Designing an antibody Fv against a PqqD family protein

A loop phenylalanine, wedged in sequence between an arginine and an aspartate, marks the site addressed here on a PqqD family protein from a Paludibacteraceae bacterium. Every structure and every verdict on binding below is computed, not measured.

Target sequence: MKIRIKSDIALSKTGFVFNPQTGESFSLNPMGSEIFCLLRDGFSTEEVVKIITDRFDVSAHSFSTDLDDFVAMLRRYELTDEA

Starting Fv: VH: EVQLQESGPSLVKPSQTLSLTCSVTGDLSYLEKSSWIRKFPGNKLEYMGYISSSGRTEYHPSLKSRISITRDTSKNQYYLQLNSVTTEDTATYYCASKSLFVWGAGTTVTVSS VL: DIVLTQSPATLSVTPGDSVSLSCRASQSVDILLHWYQQKSHESPRLLIKYARQRDSGIPSRFSGSGSGTDFTLSINSVETEDFGMYFCQQSSGGTSTFGGGTKLEIK

Predicted structure:
């Protein structure tokens, strides 16, 4: 599944995220910032799972659940473009 | 940022064990998989294996009978042992972080009488 | 073992030319294919990870494409600092492997 991050969403080096359409901001931890960047670079959620399990000692099942939660959060904060 | 540095002898005799140390400094937040790679004369690269943060190892099949990769997490060091070396093990040895795609400077080891 | 075959073995070009380097895998590696540059007496430098993601600080003239078994590294308008060796690496199997390299040299 491909997730389209809105083009005007800002992510800082420290993980600060600002949505100019809603005026809301929040912080991502380092793992969250990496997932955000991978999705913004056009990797599908399936590809993100492969990338993270390639780099880190985590199971695909455990990480897939965390990624689903992360995507749900992105949608809740209106950071994604819906088709 | 993360820095890796290899250390060990530059000359080893045939049939001996080659022992190298990789020292890691800097931001270690995501340093999960550490690996050893070597470059032979003639620019051929060989991935030797890795060790994960949980201690799991994976080795190149051709080296499995004589390689050992270990770590000391309190020192942030990784170790390579390659038993029963021959002149064909002459190479530049690199440690690298698989998680961060960072390589050390490399150390050249010659196996010679 | 997953064999990575790089072609051509040598590319002779003039600065300003655009080039493509090929890496072909003996079986699918999905997107787990990475590109490195190595100049004489230096450590390998990561250029592209996961087939198409430029590493931080890599100039935009470098790009990667492909998935599965057929991968390309493209250099748009080669600069004098780009001459050296280029290697692909796969991380799909339990044991990673490297291609034999492509030498990029001045014509």
């Amino acid at each position: 599944m491909k997730i389209r991050i809105k083009s005007d969403i800002a992510l800082s080096k420290t993980g600060f995220v600002f949505n100019p359409q809603t005026g809301e901001s929040f912080s991502l931890n380092p793992m969250g910032s990496e997932i955000f960047c991978l999705l913004r670079d056009g990797f599908s959620t399936e590809e993100v799972v492969k990338i993270i399990t390639d780099r880190f000692d985590v199971s695909a099942h455990s990480f897939s659940t965390d990624l689903d939660d992360f995507v749900a959060m992105l949608r809740r904060y209106e950071l994604t473009d819906e088709a | 940022e993360v820095q890796l540095q290899e250390s060990g002898p530059s000359l080893v005799k045939p049939s001996q064990t080659l022992s190298l140390t990789c020292s890691v400094t800097g931001d270690l937040s995501y340093l999960e998989k550490s690996s050893w790679i070597r470059k032979f004369p003639g620019n051929k690269l060989e991935y030797m294996g890795y060790i994960s943060s949980s201690g799991r190892t994976e080795y190149h099949p051709s080296l499995k009978s004589r390689i050992s990769i270990t770590r000391d997490t309190s020192k942030n060091q990784y170790y390579l042992q390659l038993n029963s070396v021959t002149t064909e093990d002459t190479a530049t040895y690199y440690c690298a972080s698989k998680s961060l795609f960072v390589w050390g400077a490399g150390t050249t080891v010659t196996v010679s009488s | 073992d997953i064999v990575l075959t790089q072609s051509p073995a040598t590319l002779s070009v003039t600065p300003g030319d655009s080039v493509s380097l090929s890496c072909r895998a003996s079986q699918s590696v999905d997107i787990l294919l990475h590109w490195y540059q190595q100049k004489s007496h230096e450590s390998p430098r990561l250029l592209i990870k996961y087939a198409r993601q430029r590493d931080s600080g890599i100039p935009s003239r470098f790009s990667g494409s492909g998935s599965g078994t057929d991968f390309t590294l493209s250099i748009n308008s080669v600069e004098t600092e780009d001459f050296g060796m280029y290697f692909c690496q796969q991380s799909s199997g339990g044991t990673s492997t490297f291609g034999g390299g492509t030498k990029l040299e001045i014509k």

Numbering runs sequentially along each chain. Binder residues are marked VH or VL, and unmarked residues belong to the target. Each variant is built on, and compared with, the best design so far, called the template.

Which direction does predicted binding move with VH Y30->R?

Result: Nowhere; it stays about flat. The CDR-H1 tyrosine lies against P30, M31 and F56 and hydrogen-bonds to the M31 backbone. Arginine finds no lasting partner, so those contacts appear dispensable. The starting design remains the template.

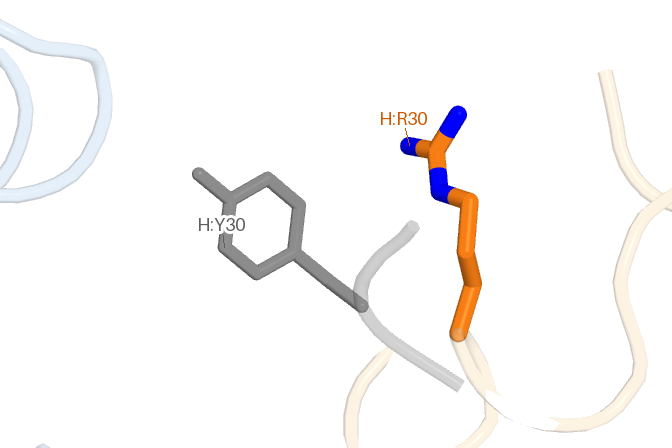
VH Y30->R, with the old binder laid onto the new pose, the old side chain gray and the new orange; target residues, blue elsewhere, are too distant to draw. In every panel, a dashed line is a polar contact in that particular model; some don't hold up in repeat predictions, and the text doesn't count them.

Is VL Q53->H predicted to be deleterious to binding?

Result: No, it is neutral. Histidine in CDR-L2 keeps glutamine's hydrogen bond to D41 and contact with F43, and also touches L38, while VL Y50 loses its bond to D54. This apparently even trade is not kept.

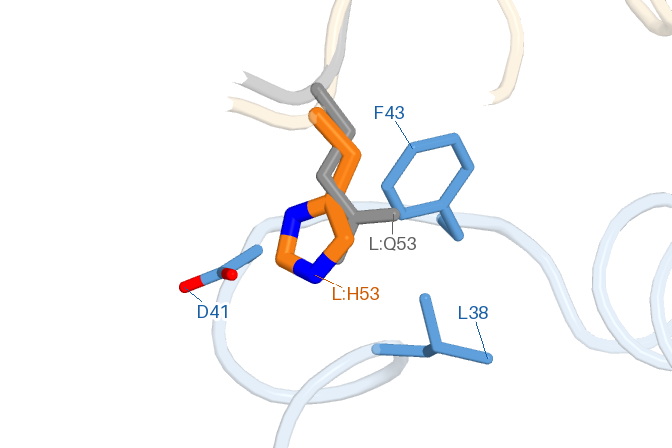
VL Q53->H beside target L38, D41 and F43.

Does modelled binding rise after VH S99->Y + VL D30->P?

Result: No, it falls. Tyrosine in CDR-H3 rests on R55 and F56 but lacks serine's hydrogen bonds with R55. Proline in CDR-L1 still touches K50 but cannot form aspartate's salt bridge. Either loss could be responsible.

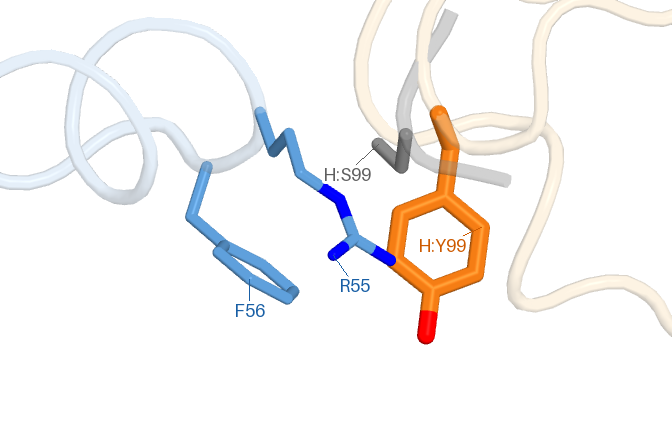
VH S99->Y beside target R55 and F56.

Is VL D30->Y + VL Y50->E predicted to strengthen or weaken binding?

Result: Predicted to weaken it greatly. The variant cannot be placed reliably, so its contacts are unknown. It removes the aspartate paired with K50 and the CDR-L2 ring that covers F43, I51 and R55 and bonds to D54. Glutamate may suit that partly greasy patch poorly, but neither swap is isolated.

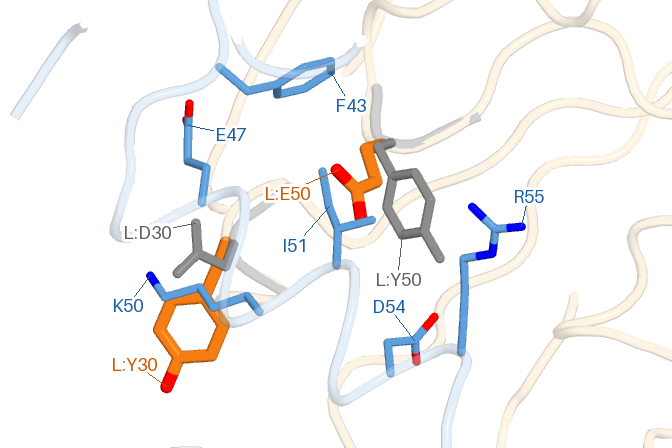
VL D30->Y + VL Y50->E laid onto the earlier pose, with target F43, E47, K50, I51, D54 and R55.

True or false: VH Y30->R + VL D30->G is expected to outperform the template.

Result: False, the two are expected to tie. This time the arginine reaches P30 and F56 and pairs with E34, though it sits near the like-charged R55. Glycine gives up the K50 salt bridge, and VL R52 loses its bridge to E47. Gains and losses may cancel.

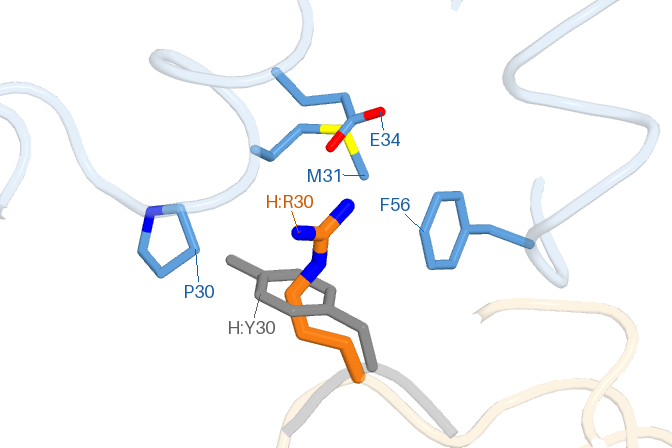
VH Y30->R beside target P30, M31, E34 and F56.

Is VH E32->T expected to keep, gain or lose binding?

Result: Likely to keep it. Threonine in CDR-H1 preserves the F56 contact and adds a hydrogen bond to the R55 backbone, while VH S53 gains one to D57. The contacts do not explain why this brings no benefit. The template stands.

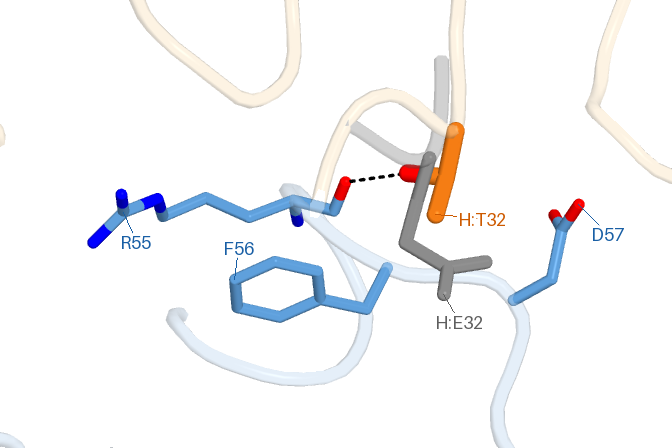
VH E32->T beside target R55, F56 and D57.

Which way does computed binding move with VH L100->W + VL I31->R?

Result: Upward. The CDR-H3 leucine only grazes R55, whereas tryptophan's broad ring lies against R55 and F56. In CDR-L1, isoleucine's packing with E47 and I51 gives way to an arginine that reaches F43, hydrogen-bonds to the D41 backbone and bonds to E47 through its own backbone. VL D30 loses its bridge to K50. Either swap may contribute, and both enter the template.

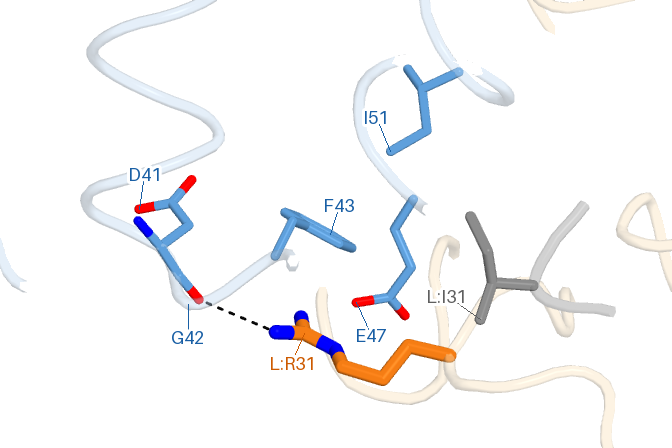
VL I31->R beside target D41, G42, F43, E47 and I51.

Is VH E32->D + VL D30->A deleterious to predicted binding?

Result: No, it is neutral. The shorter aspartate loses glutamate's packing with F56 and its bond to the D57 backbone. Alanine keeps contact with E47 while removing a negative charge beside it, which may compensate. Neither swap is kept.

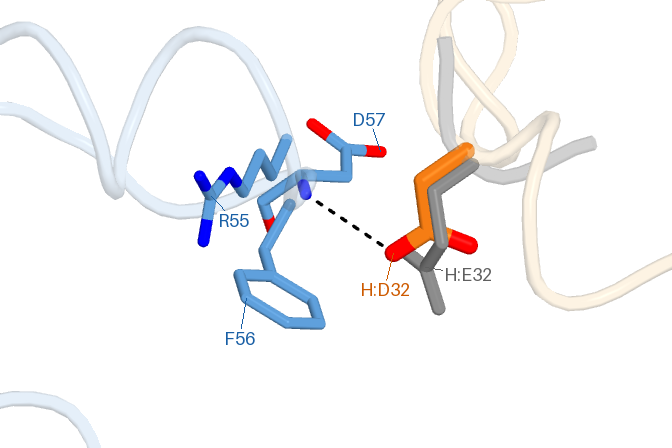
VH E32->D beside target R55, F56 and D57.

Does predicted binding rise after VH R56->P?

Result: No, it stays flat. Proline removes a CDR-H2 salt bridge to D57, and VH S52 also lets go of that aspartate. These particular links seem expendable, and the template is unchanged.

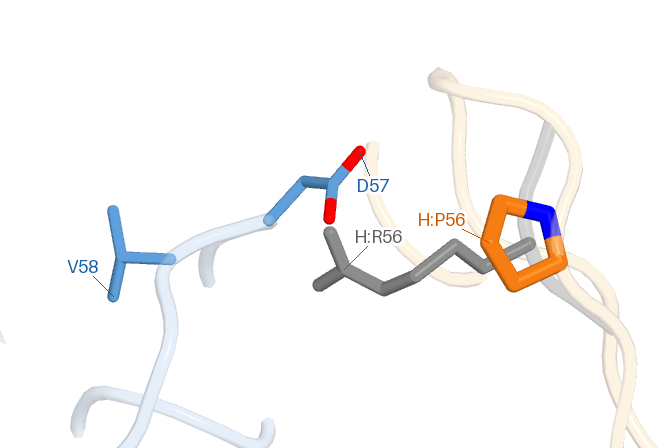
VH R56->P beside target D57 and V58.

Is VL Y50->L + VL S92->T predicted to strengthen or weaken binding?

Result: Predicted to weaken it. Leucine still touches F43 and I51, but threonine in CDR-L3 drops serine's hydrogen bond to K50, and VL R31 loses its backbone bond to E47. The cost could lie in these bonds or in the missing aromatic ring.

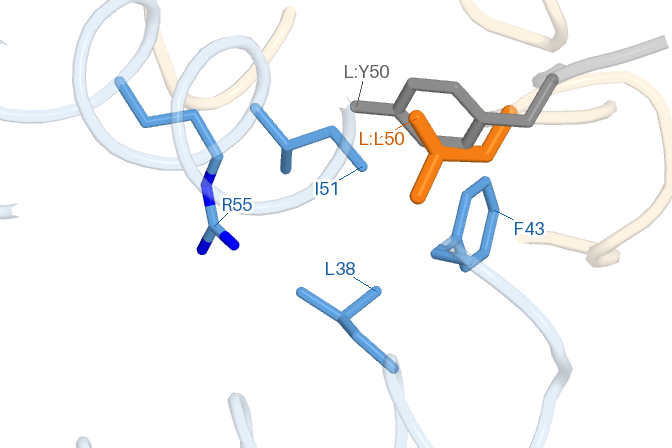
VL Y50->L beside target L38, F43, I51 and R55.

True or false: VL Q53->R is expected to bind better than the template.

Result: True, it is expected to bind better. In this template the glutamine only skims D41 and F43. Arginine forms salt bridges with E34 and D41 and leans on C37. Its reach and positive charge probably supply what the earlier histidine lacks. The swap joins the template.

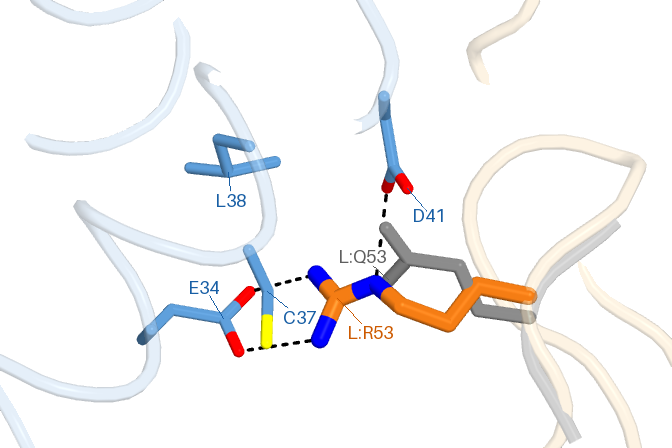
VL Q53->R, with the old binder laid onto the new pose, beside target E34, C37, L38 and D41.

Should VL R31->I be expected to keep, gain or lose binding?

Result: Likely to lose a great deal. The restored isoleucine touches F43, E47 and I51, but its side chain cannot hydrogen-bond to the D41 backbone, and VL R53 slips off C37. Because VH W100 stays, this variant isolates the arginine's value, which plausibly lies in anchoring CDR-L1 at D41.

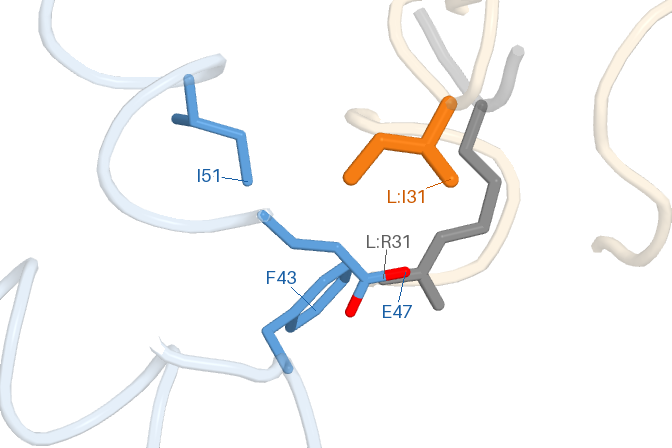
VL R31->I, with the old binder laid onto the new pose, beside target F43, E47 and I51.

Where does modelled binding go with VH S52->H + VL L32->P?

Result: Sharply downward. Histidine in CDR-H2 retains serine's contacts with D57. Proline in CDR-L1 leaves leucine's place on F43 and I51 for D54, and neighbouring VL R31 loses its bond to D41. A distorted loop is a reasonable guess, though the bulkier histidine cannot be cleared.

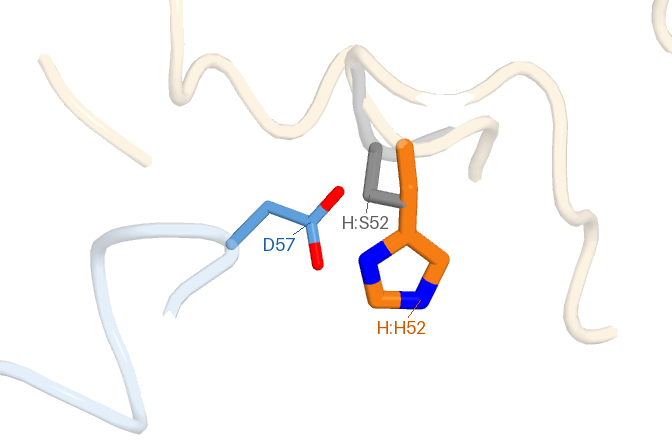
VH S52->H beside target D57.

Is VH L31->S predicted to be deleterious to binding?

Result: No; it is advantageous. The CDR-H1 leucine has no stable partner, whereas serine settles against D57 with a backbone-to-backbone hydrogen bond. The smaller side chain may let the loop approach more closely. VH Y30 gains contact with M31 and F56 as VH E32 releases F56 and D57. The swap is kept.

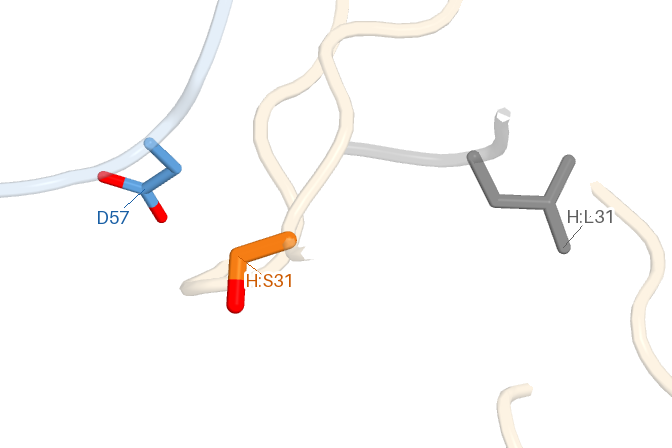
VH L31->S, with the old binder laid onto the new pose, beside target D57.

Does computed binding rise after VH F101->Q + VL R31->L?

Result: No, it falls steeply. Glutamine in CDR-H3 touches R55 as phenylalanine does. Leucine sits on E47 and I51, abandoning arginine's hold on D41 and F43. The resemblance to the isoleucine variant points to the lost arginine, although glutamine may share the blame.

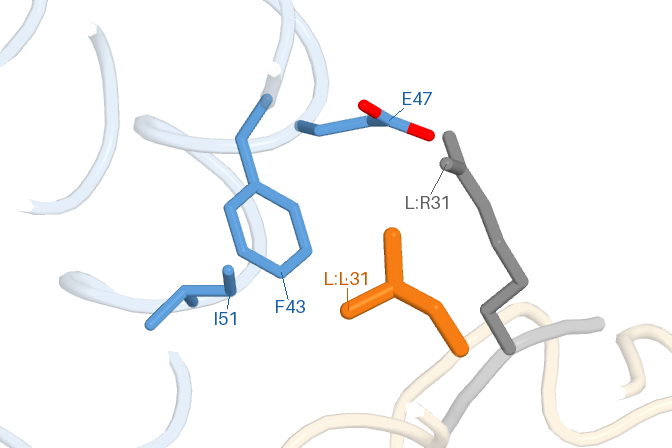
VL R31->L, with the old binder laid onto the new pose, beside target F43, E47 and I51.

The best design overall carries VH L31->S + VH L100->W + VL I31->R + VL Q53->R. It is predicted to bind far better than the start, and its interface is modelled with confidence.

Final Fv: VH: EVQLQESGPSLVKPSQTLSLTCSVTGDLSYSEKSSWIRKFPGNKLEYMGYISSSGRTEYHPSLKSRISITRDTSKNQYYLQLNSVTTEDTATYYCASKSWFVWGAGTTVTVSS VL: DIVLTQSPATLSVTPGDSVSLSCRASQSVDRLLHWYQQKSHESPRLLIKYARRRDSGIPSRFSGSGSGTDFTLSINSVETEDFGMYFCQQSSGGTSTFGGGTKLEIK

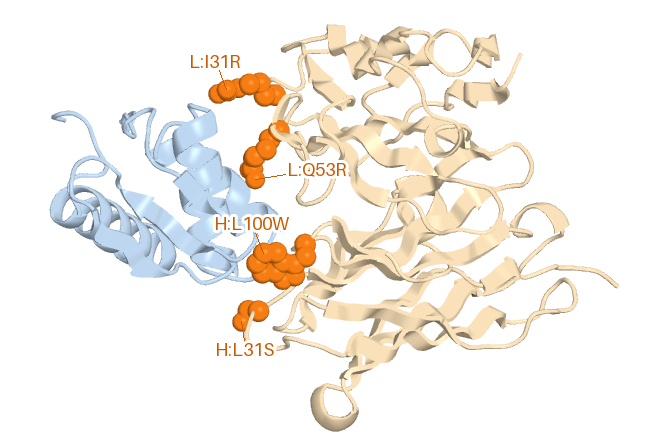
The final complex, with the target pale blue, the binder pale orange and the changed side chains as orange spheres.

On the light chain, the predictions favor long, positive side chains: arginine at VL 31 for the D41 backbone and F43, and arginine at VL 53 for E34 and D41. VL L32 and VL Y50 cover the neighbouring hydrophobic surface around I51.

On the heavy chain, they favor a small serine at VH 31, which joins the CDR-H2 serines around D57. VH K33, VH K98 and VH S99 make polar contacts with D54 and R55, while VH W100 covers P30 and F56, though its separate benefit is untested.

The predictions argue most clearly against an aliphatic residue at VL 31. Paired swaps also suggest caution with proline at VL 32, bulk at VH 99 and any replacement of VL Y50.